# Reshaping a minibinder against a Brassica LSM domain-containing protein

Let's begin with a phenylalanine. It sits on a strand of our target, an LSM domain-containing protein from Brassica, and our 94-residue minibinder lays both a helix and a strand against it. Every structure and every effect on binding we discuss is computed, and none is measured.

Here is the target: MSTGEKFELGVALKGKRMCVTTNKGSSYQGILEQITDCACHGASLLLRDGTMQYFLAFSDIKEMKEEVELEETLLDVDTEIDQ

And here is the starting binder: DELELLGLDEEYSDEKRPALKAILSFFRELDDDEITVVIKRDEDSGDVTFIVKAGDREFEFVSDDLTVEEKEELMKAAADKLGIDDVTFEFIDD

The two are predicted to dock like this:
């Protein structure tokens, strides 16, 4: 993802749960608390997952997106019960 | 700017400022807690994970943008400015 795309998602998803995949393939989940800006490296994320906080620089992020709830359970119920 | 209020805004490069702000925010949230800094090295990859623990809260650096020395420097600077004297460093090879 480009730096601009990461910024747009960060602004849109502040306060919401995110899933972040690093360039090394690790995944981190948490509530996006803050985006900070660094002219030399782009922005960074601060995620919170309960008692954990994660500091992630955009340069190490391969992909970031809103974490999808297990809507399959809710969707299955809602879709099967077509009113 | 919190860094300007603490007199830190010109001592650190732009690449260190986001990390320092995050650390300061974490320390201020904990207020009065003892702080343990855990430095873990993965023996297979040589990757170093930097974890700050206080009470039941943890702050983890997931990025390699900063060296271990730079992260340690930022932790000490943040603790000094906030008057936190009970900082313990622990090194773990994993």
């Amino acid at each position: 993802m480009s730096t601009g795309e990461k910024f747009e998602l960060g602004v849109a998803l502040k306060g919401k749960r995110m899933c972040v995949t690093t360039n090394k393939g690790s995944s981190y989940q948490g509530i996006l608390e803050q985006i900070t800006d660094c002219a030399c490296h782009g922005a960074s994320l601060l995620l919170r997952d309960g008692t954990m906080q994660y500091f992630l620089a955009f340069s190490d992020i391969k992909e970031m997106k809103e974490e999808v709830e297990l809507e399959e359970t809710l969707l299955d119920v809602d879709t099967e019960i077509d009113q | 700017d919190e860094l300007e209020l603490l007199g830190l805004d010109e001592e650190y490069s732009d690449e260190k400022r986001p990390a320092l702000k995050a650390i300061l925010s974490f320390f201020r949230e904990l207020d009065d807690d003892e702080i343990t800094v855990v430095i873990k090295r993965d023996e297979d990859s040589g990757d170093v994970t930097f974890i700050v623990k206080a009470g039941d809260r943890e702050f983890e650096f997931v990025s390699d943008d900063l060296t271990v020395e730079e992260k340690e420097e930022l932790m000490k600077a943040a603790a000094d400015k906030l008057g936190i004297d009970d900082v313990t460093f622990e090194f773990i090879d994993d």

That phenylalanine is target Phe55. The binder's third strand pairs with the target backbone from Thr51 to Phe55, while its second helix covers the ring. Each trial applies one or two swaps to the parent sequence, meaning the best binder so far.

## Trial 1: Asp47Pro

Asp47, on the binder's second strand, forms a salt bridge with target Lys24. With proline there, the design ranks far lower, and we keep the starting sequence. No reliable bound arrangement emerges. Proline removes both the charge and a backbone NH, so it may damage the strand as well as the bridge.

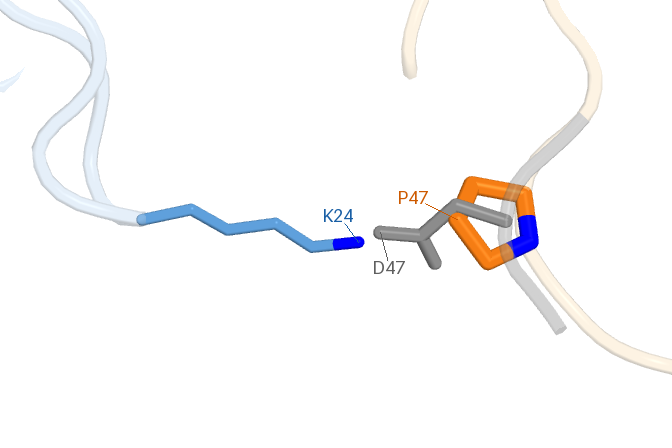
Asp47Pro, laid onto the earlier pose beside target Lys24, with the old side chain gray, the new one orange and the target blue. Throughout, dashed lines are the polar contacts of just the one model drawn; the text follows the consensus of the predictions, so the two can differ.

## Trial 2: Glu15Gln/Arg57Met

Glu15, in a binder loop, grazes target Cys38 and His41, while Arg57, on the third strand, sits near target Arg48. Predicted binding is stronger, and this becomes the parent sequence. Gln15 brushes target His41 and Gly42, and Met57 brushes Thr51 and Gln53. Such light contacts suggest that the gain comes from relieving repulsion between the arginines, though neither swap is tested alone.

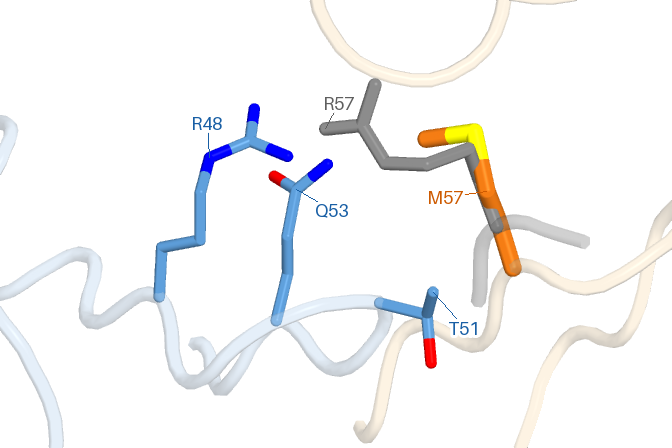
Arg57Met near target Arg48, Thr51 and Gln53.

## Trial 3: Ala19Val/Asp56Tyr

Ala19, on the second helix, rests against target Phe55, and loop residue Asp56 makes a backbone hydrogen bond to target Thr51. The pair ranks lower and is dropped. Val19 still meets the ring, but Tyr56 trades the hydrogen bond for packing, and binder Asp64 loses its bonds to target Lys24 and Asp60. Those polar losses may outweigh the packing gained along the third strand.

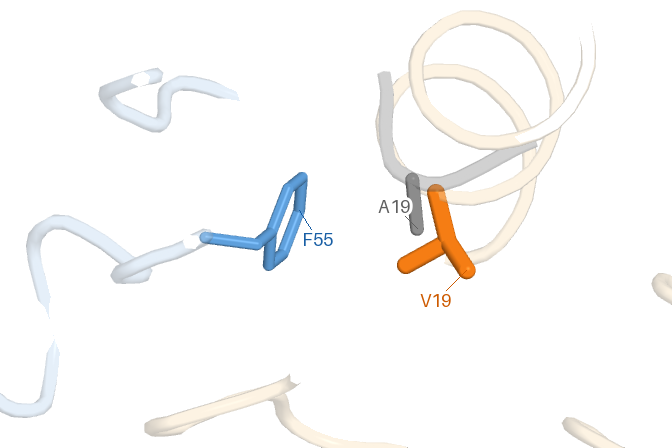
Ala19Val beside target Phe55.

## Trial 4: Ala19Leu/Glu29Arg

Both swaps fall on the second helix, where Ala19 touches target Phe55 and Glu29 bonds to target Arg48 and Gln53. Together they are expected to reduce affinity sharply. Arg29 keeps the hydrogen bond to Gln53 but faces Arg48 with a like charge. Leu19 touches Phe55, while binder Phe61 loses it. Repulsion and crowding could both contribute.

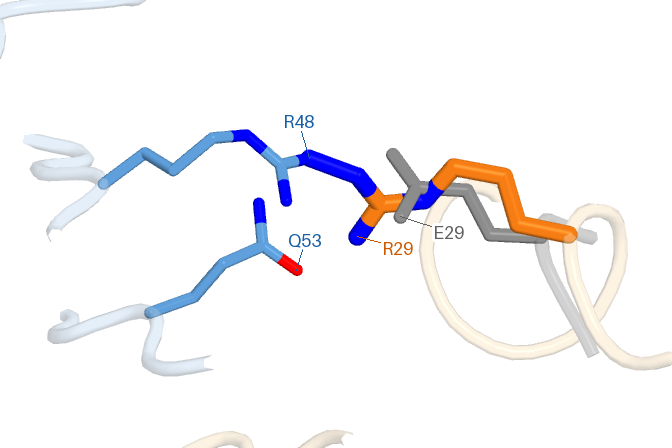
Glu29Arg with target Arg48 and Gln53.

## Trial 5: Asp64Arg

Loop residue Asp64 has mixed company: a salt bridge with target Lys24, and a like charge in target Asp60, to which it makes a backbone hydrogen bond. Arginine ranks about the same, so the parent sequence stays. Arg64 keeps the backbone bond and forms its salt bridge with Asp60 instead, apparently an even trade.

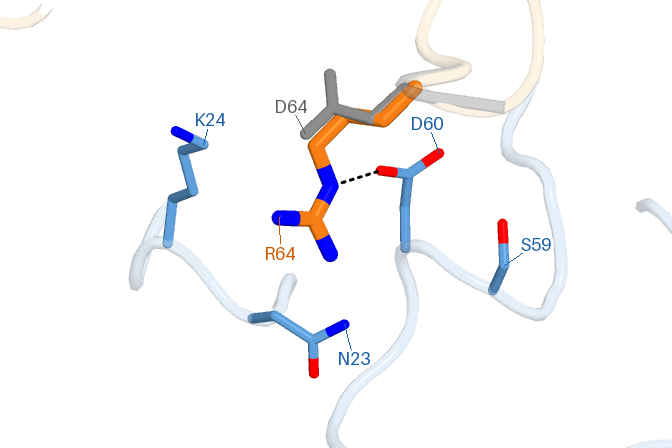
Asp64Arg among target Asn23, Lys24, Ser59 and Asp60.

## Trial 6: Ser63Arg

Just past the third strand, Ser63 makes a backbone hydrogen bond to target Asp60. Predicted binding with arginine is far weaker. The binder cannot be placed with confidence. A positive charge looks attractive here, but the loop may lack room for so long a side chain.

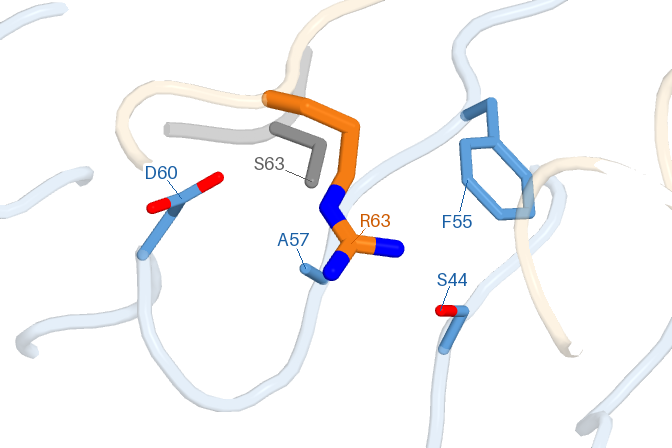
Ser63Arg with target Ser44, Phe55, Ala57 and Asp60.

## Trial 7: Ser63Ile

Now the same serine, bonded to target Asp60, becomes isoleucine. The design ranks far lower. Ile63 only skims target Phe55 and Asp60, and the hydrogen bond is gone. Taken together, the two replacements suggest that this position suits a small residue.

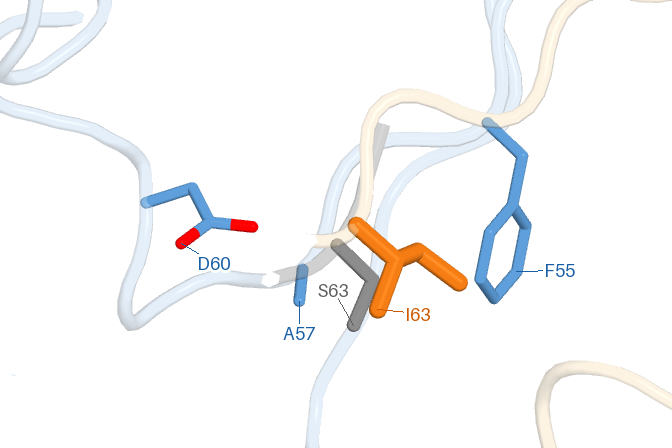
Ser63Ile with target Phe55, Ala57 and Asp60.

## Trial 8: Gln15Ile/Phe59Tyr

Gln15 lightly touches target His41 and Gly42, and Phe59, on the third strand, leans on target Phe55. These swaps are predicted to weaken binding greatly, leaving no trustworthy model of the complex. Perhaps the added hydroxyl fits poorly in a nonpolar cluster, but we cannot separate its effect from the isoleucine's.

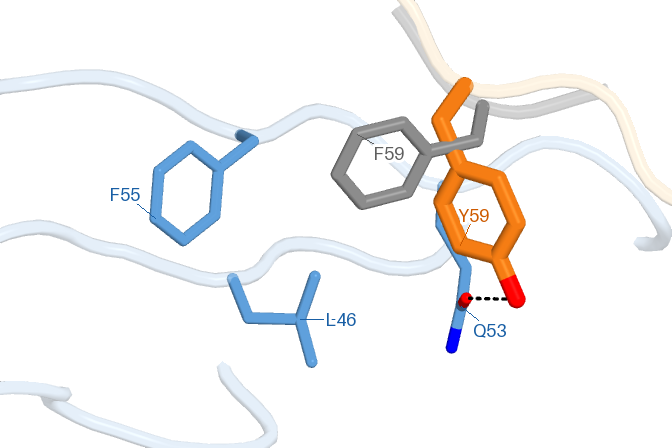
Phe59Tyr near target Leu46, Gln53 and Phe55.

## Trial 9: Ala19Leu/Asp56Leu

Here leucines replace Ala19, against target Phe55, and Asp56, with its backbone bond to target Thr51. The result ranks far lower. Both contacts survive, yet binder Phe61 leaves Phe55, and binder Asp64 and Asp65 lose hydrogen bonds to target Asp60 and Ser59. Both Leu19 designs lose that Phe61 contact, hinting at crowding around the ring.

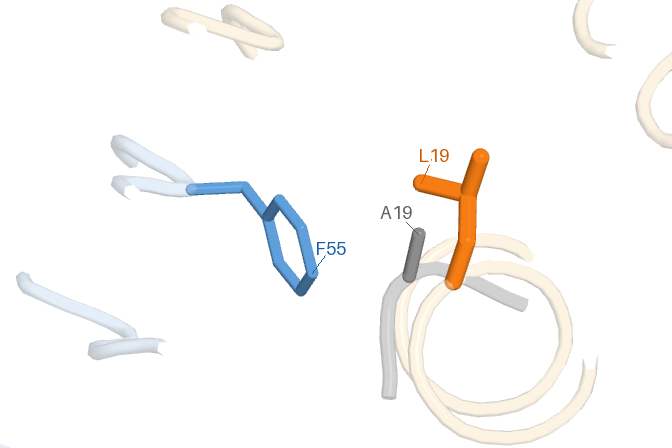
Ala19Leu beside target Phe55.

## Trial 10: Ala19Ser/Phe61Trp

Ala19 and Phe61 meet target Phe55 from the binder's helix and strand, respectively. Changing both makes predicted binding much weaker, with no dependable pose to inspect. Serine adds polarity and tryptophan adds bulk, and either might upset a snug hydrophobic fit.

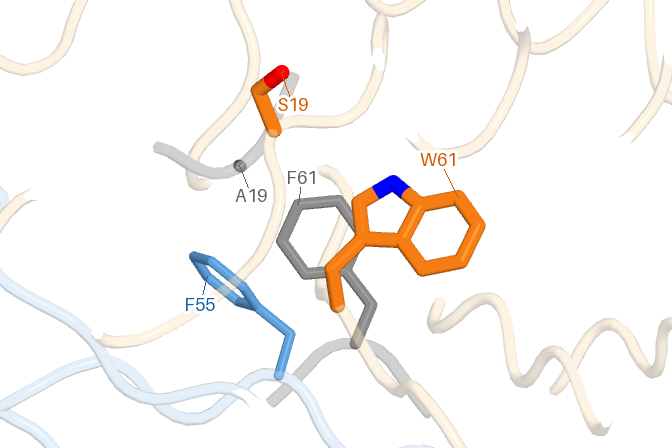
Ala19Ser/Phe61Trp, laid onto the earlier pose around target Phe55.

## Trial 11: Glu58Pro

Glu58, on the third strand, pairs its backbone with target Thr51 and Gln53 and lies against Met52. Proline is expected to reduce affinity severely. The binder's placement becomes uncertain, probably because proline lacks the NH that this strand pairing needs.

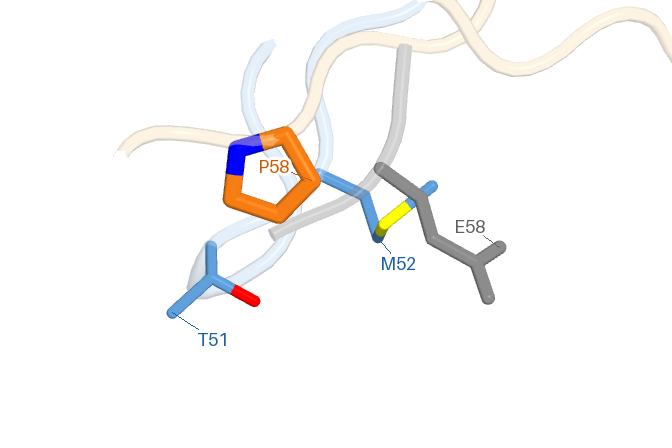
Glu58Pro opposite target Thr51 and Met52.

## Trial 12: Pro18Ile

Early in the second helix, Pro18 contacts target Thr36 and Phe55. Isoleucine ranks lower. It keeps both contacts and adds target Gly42, so the contacts don't explain the result. Proline's rigidity may help set the start of the helix.

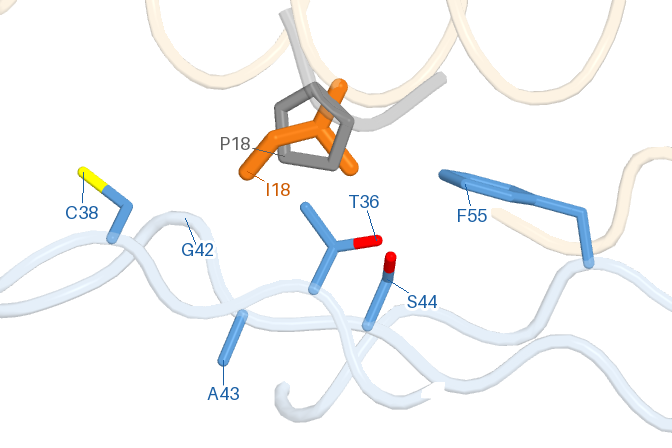
Pro18Ile with nearby target residues, including Thr36, Gly42 and Phe55.

## Trial 13: Gln15His

Back in the loop, Gln15 just reaches target His41 and Gly42. With histidine, predicted binding is weaker. His15 settles against His41, and binder Asp14 and Ser63 gain contacts with target Cys40 and Phe55. Nothing there accounts for the decline, a reminder that more contact need not mean a better design.

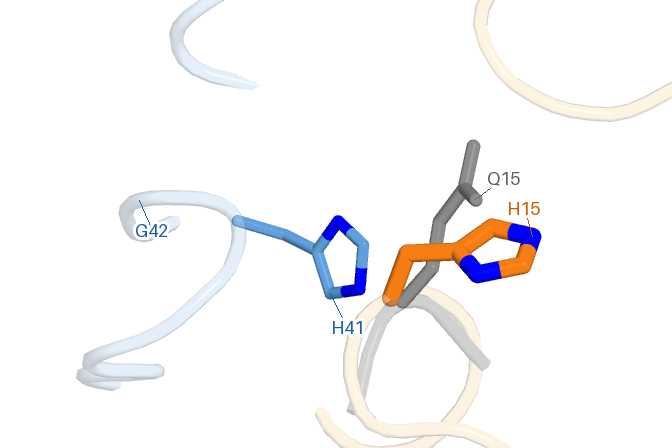
Gln15His beside target His41 and Gly42.

## Trial 14: Val62Met/Asp64Tyr

Val62, ending the third strand, sits against target Tyr28 and Leu56 and pairs its backbone with Phe55 and Ala57. Binder Asp64 bridges to target Lys24. This combination ranks far lower. Met62 keeps the packing but loses the Ala57 bond, and Tyr64 touches Lys24 without a salt bridge. Either loss could loosen this end of the interface.

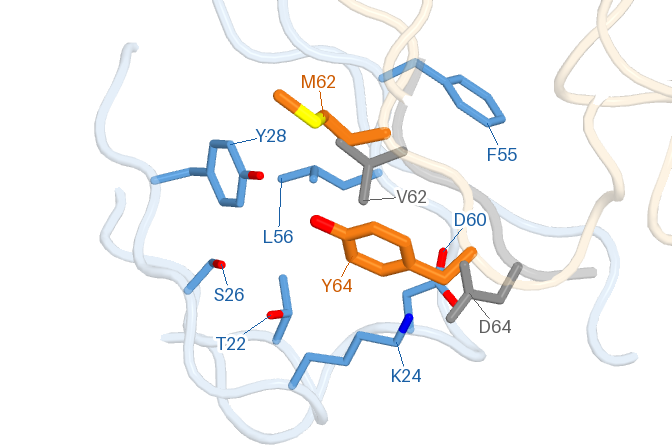
Val62Met/Asp64Tyr with target residues including Lys24, Tyr28, Phe55, Leu56 and Asp60.

## Trial 15: Glu29Arg/Asp64Tyr

Binder Glu29 and Asp64 form salt bridges with target Arg48 and Lys24, respectively. Swapping both is predicted to weaken binding. Arg29 confronts Arg48 and loses the hydrogen bond to target Gln53, while Tyr64 lies against target Lys24 and Asp60. The missing bridges are a plausible cause, though their shares are unknown.

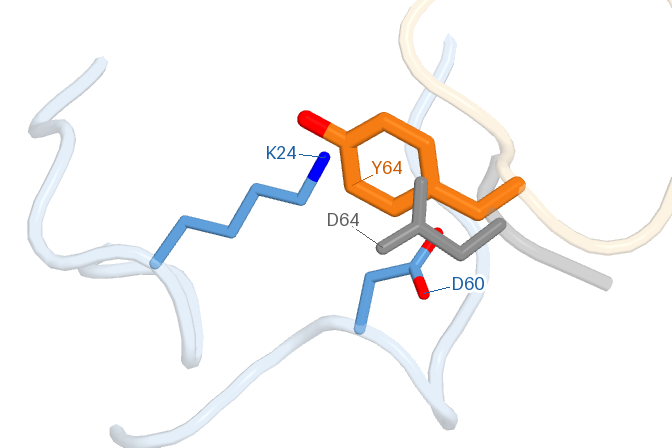
Asp64Tyr with target Lys24 and Asp60.

## Trial 16: Phe26Tyr

Phe26, on the second helix, makes only glancing contact with target Gln53. Tyrosine ranks lower, so our parent sequence is still the one from trial 2. The contact remains marginal and offers no explanation. Possibly the hydroxyl disturbs the binder's own packing.

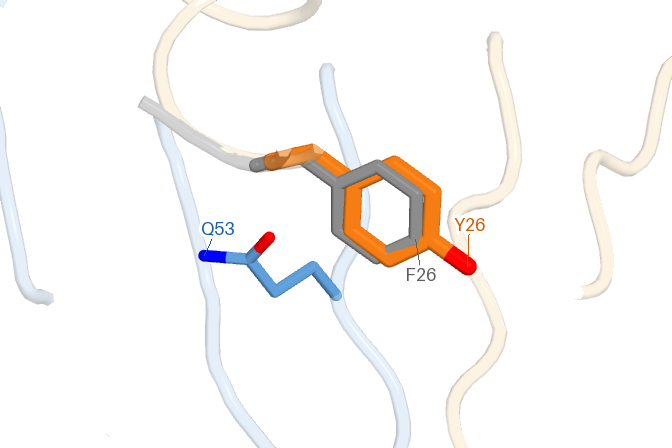
Phe26Tyr near target Gln53.

## Trial 17: Val62Ile

We return to Val62, nestled against target Tyr28 and Leu56, its backbone bonded to Phe55 and Ala57. Isoleucine is expected to enhance affinity, and it joins the parent sequence. All those contacts persist. Isoleucine keeps valine's strand-favoring branch near the backbone, which methionine lacks, and its extra carbon may fill the space better.

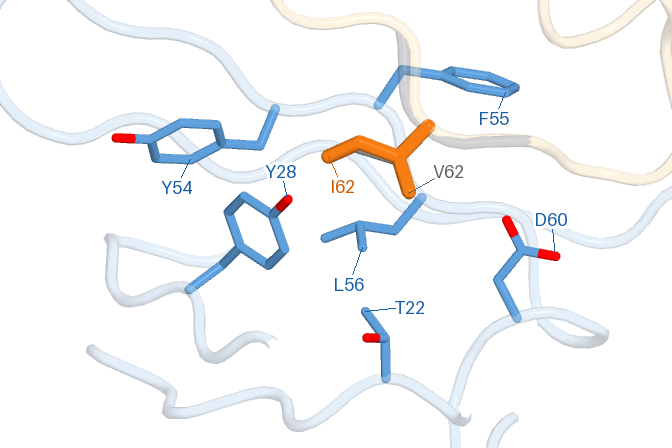
Val62Ile with target residues including Tyr28, Tyr54, Phe55 and Leu56.

## Trial 18: Glu60Lys

Binder Glu60, on the third strand, lies across target Tyr28 and Tyr54 and pairs its backbone with Gln53 and Phe55. Predicted binding is essentially unchanged with lysine, so glutamate stays. Lys60 preserves these contacts and adds a hydrogen bond to Tyr28. Backbone pairing and side-chain reach seem to matter more here than charge.

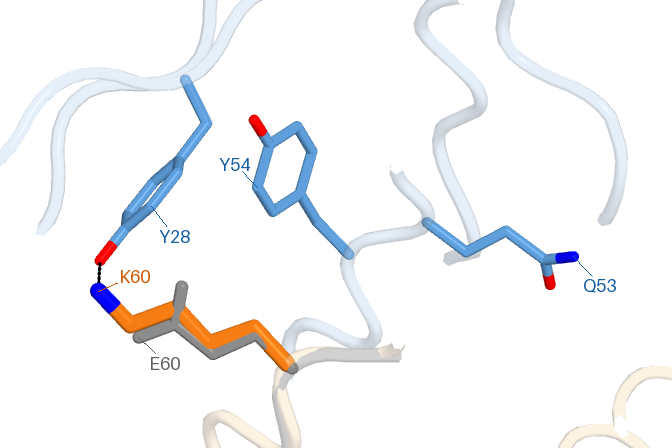
Glu60Lys with target Tyr28, Gln53 and Tyr54.

## Trial 19: Asp94Asn

Asp94, at the binder's C-terminus, has no consistent contact with the target. Asparagine ranks about level and is not adopted. It finds no steady partner either, which likely explains the indifference.

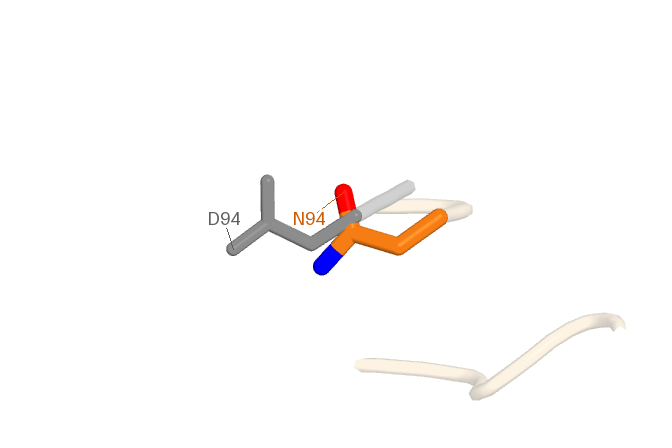
Asp94Asn, with no target residue close enough to draw.

## The best design: Glu15Gln/Arg57Met/Val62Ile

With these three swaps, the best design ranks far higher than the start, and its interface is predicted with confidence.

Its sequence is: DELELLGLDEEYSDQKRPALKAILSFFRELDDDEITVVIKRDEDSGDVTFIVKAGDMEFEFISDDLTVEEKEELMKAAADKLGIDDVTFEFIDD

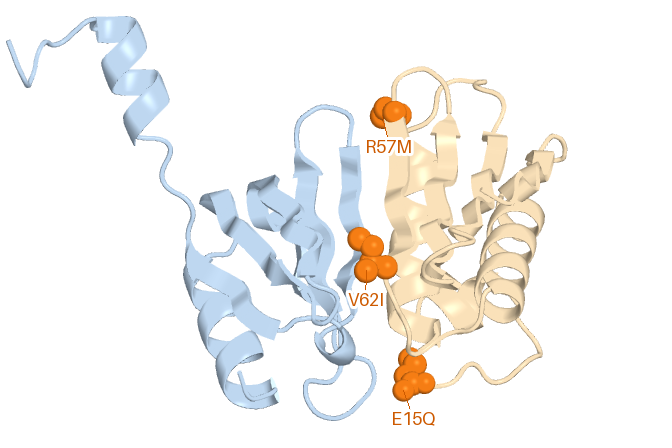
The final complex, with the target pale blue, the binder pale orange and the side chains of Glu15Gln/Arg57Met/Val62Ile as orange spheres.

So what does this target want? The predictions favor an unbroken strand, with binder positions 58, 60 and 62 pairing along the target backbone from Thr51 to Ala57. They favor a branched hydrophobic residue at 62, with isoleucine the best tried, against target Tyr28 and Leu56. Around target Phe55 they favor the binder's compact Pro18, Ala19 and Ala22 and aromatic Phe59 and Phe61, although Ala22 is never varied and positions 19, 59 and 61 change only in paired swaps.

At the edges, the preferred binder keeps acidic Glu29 facing target Arg48, Asp47 facing target Lys24, and a small Ser63 by target Asp60. Neutral Gln15 and Met57 are favored as a pair, while binder positions 60 and 64 accept either charge. The predictions argue against proline at strand positions 47 and 58, bulk at 63, histidine at 15 and tyrosine at 26. More tentatively, they also discourage crowding target Phe55 or placing positive charge beside target Arg48.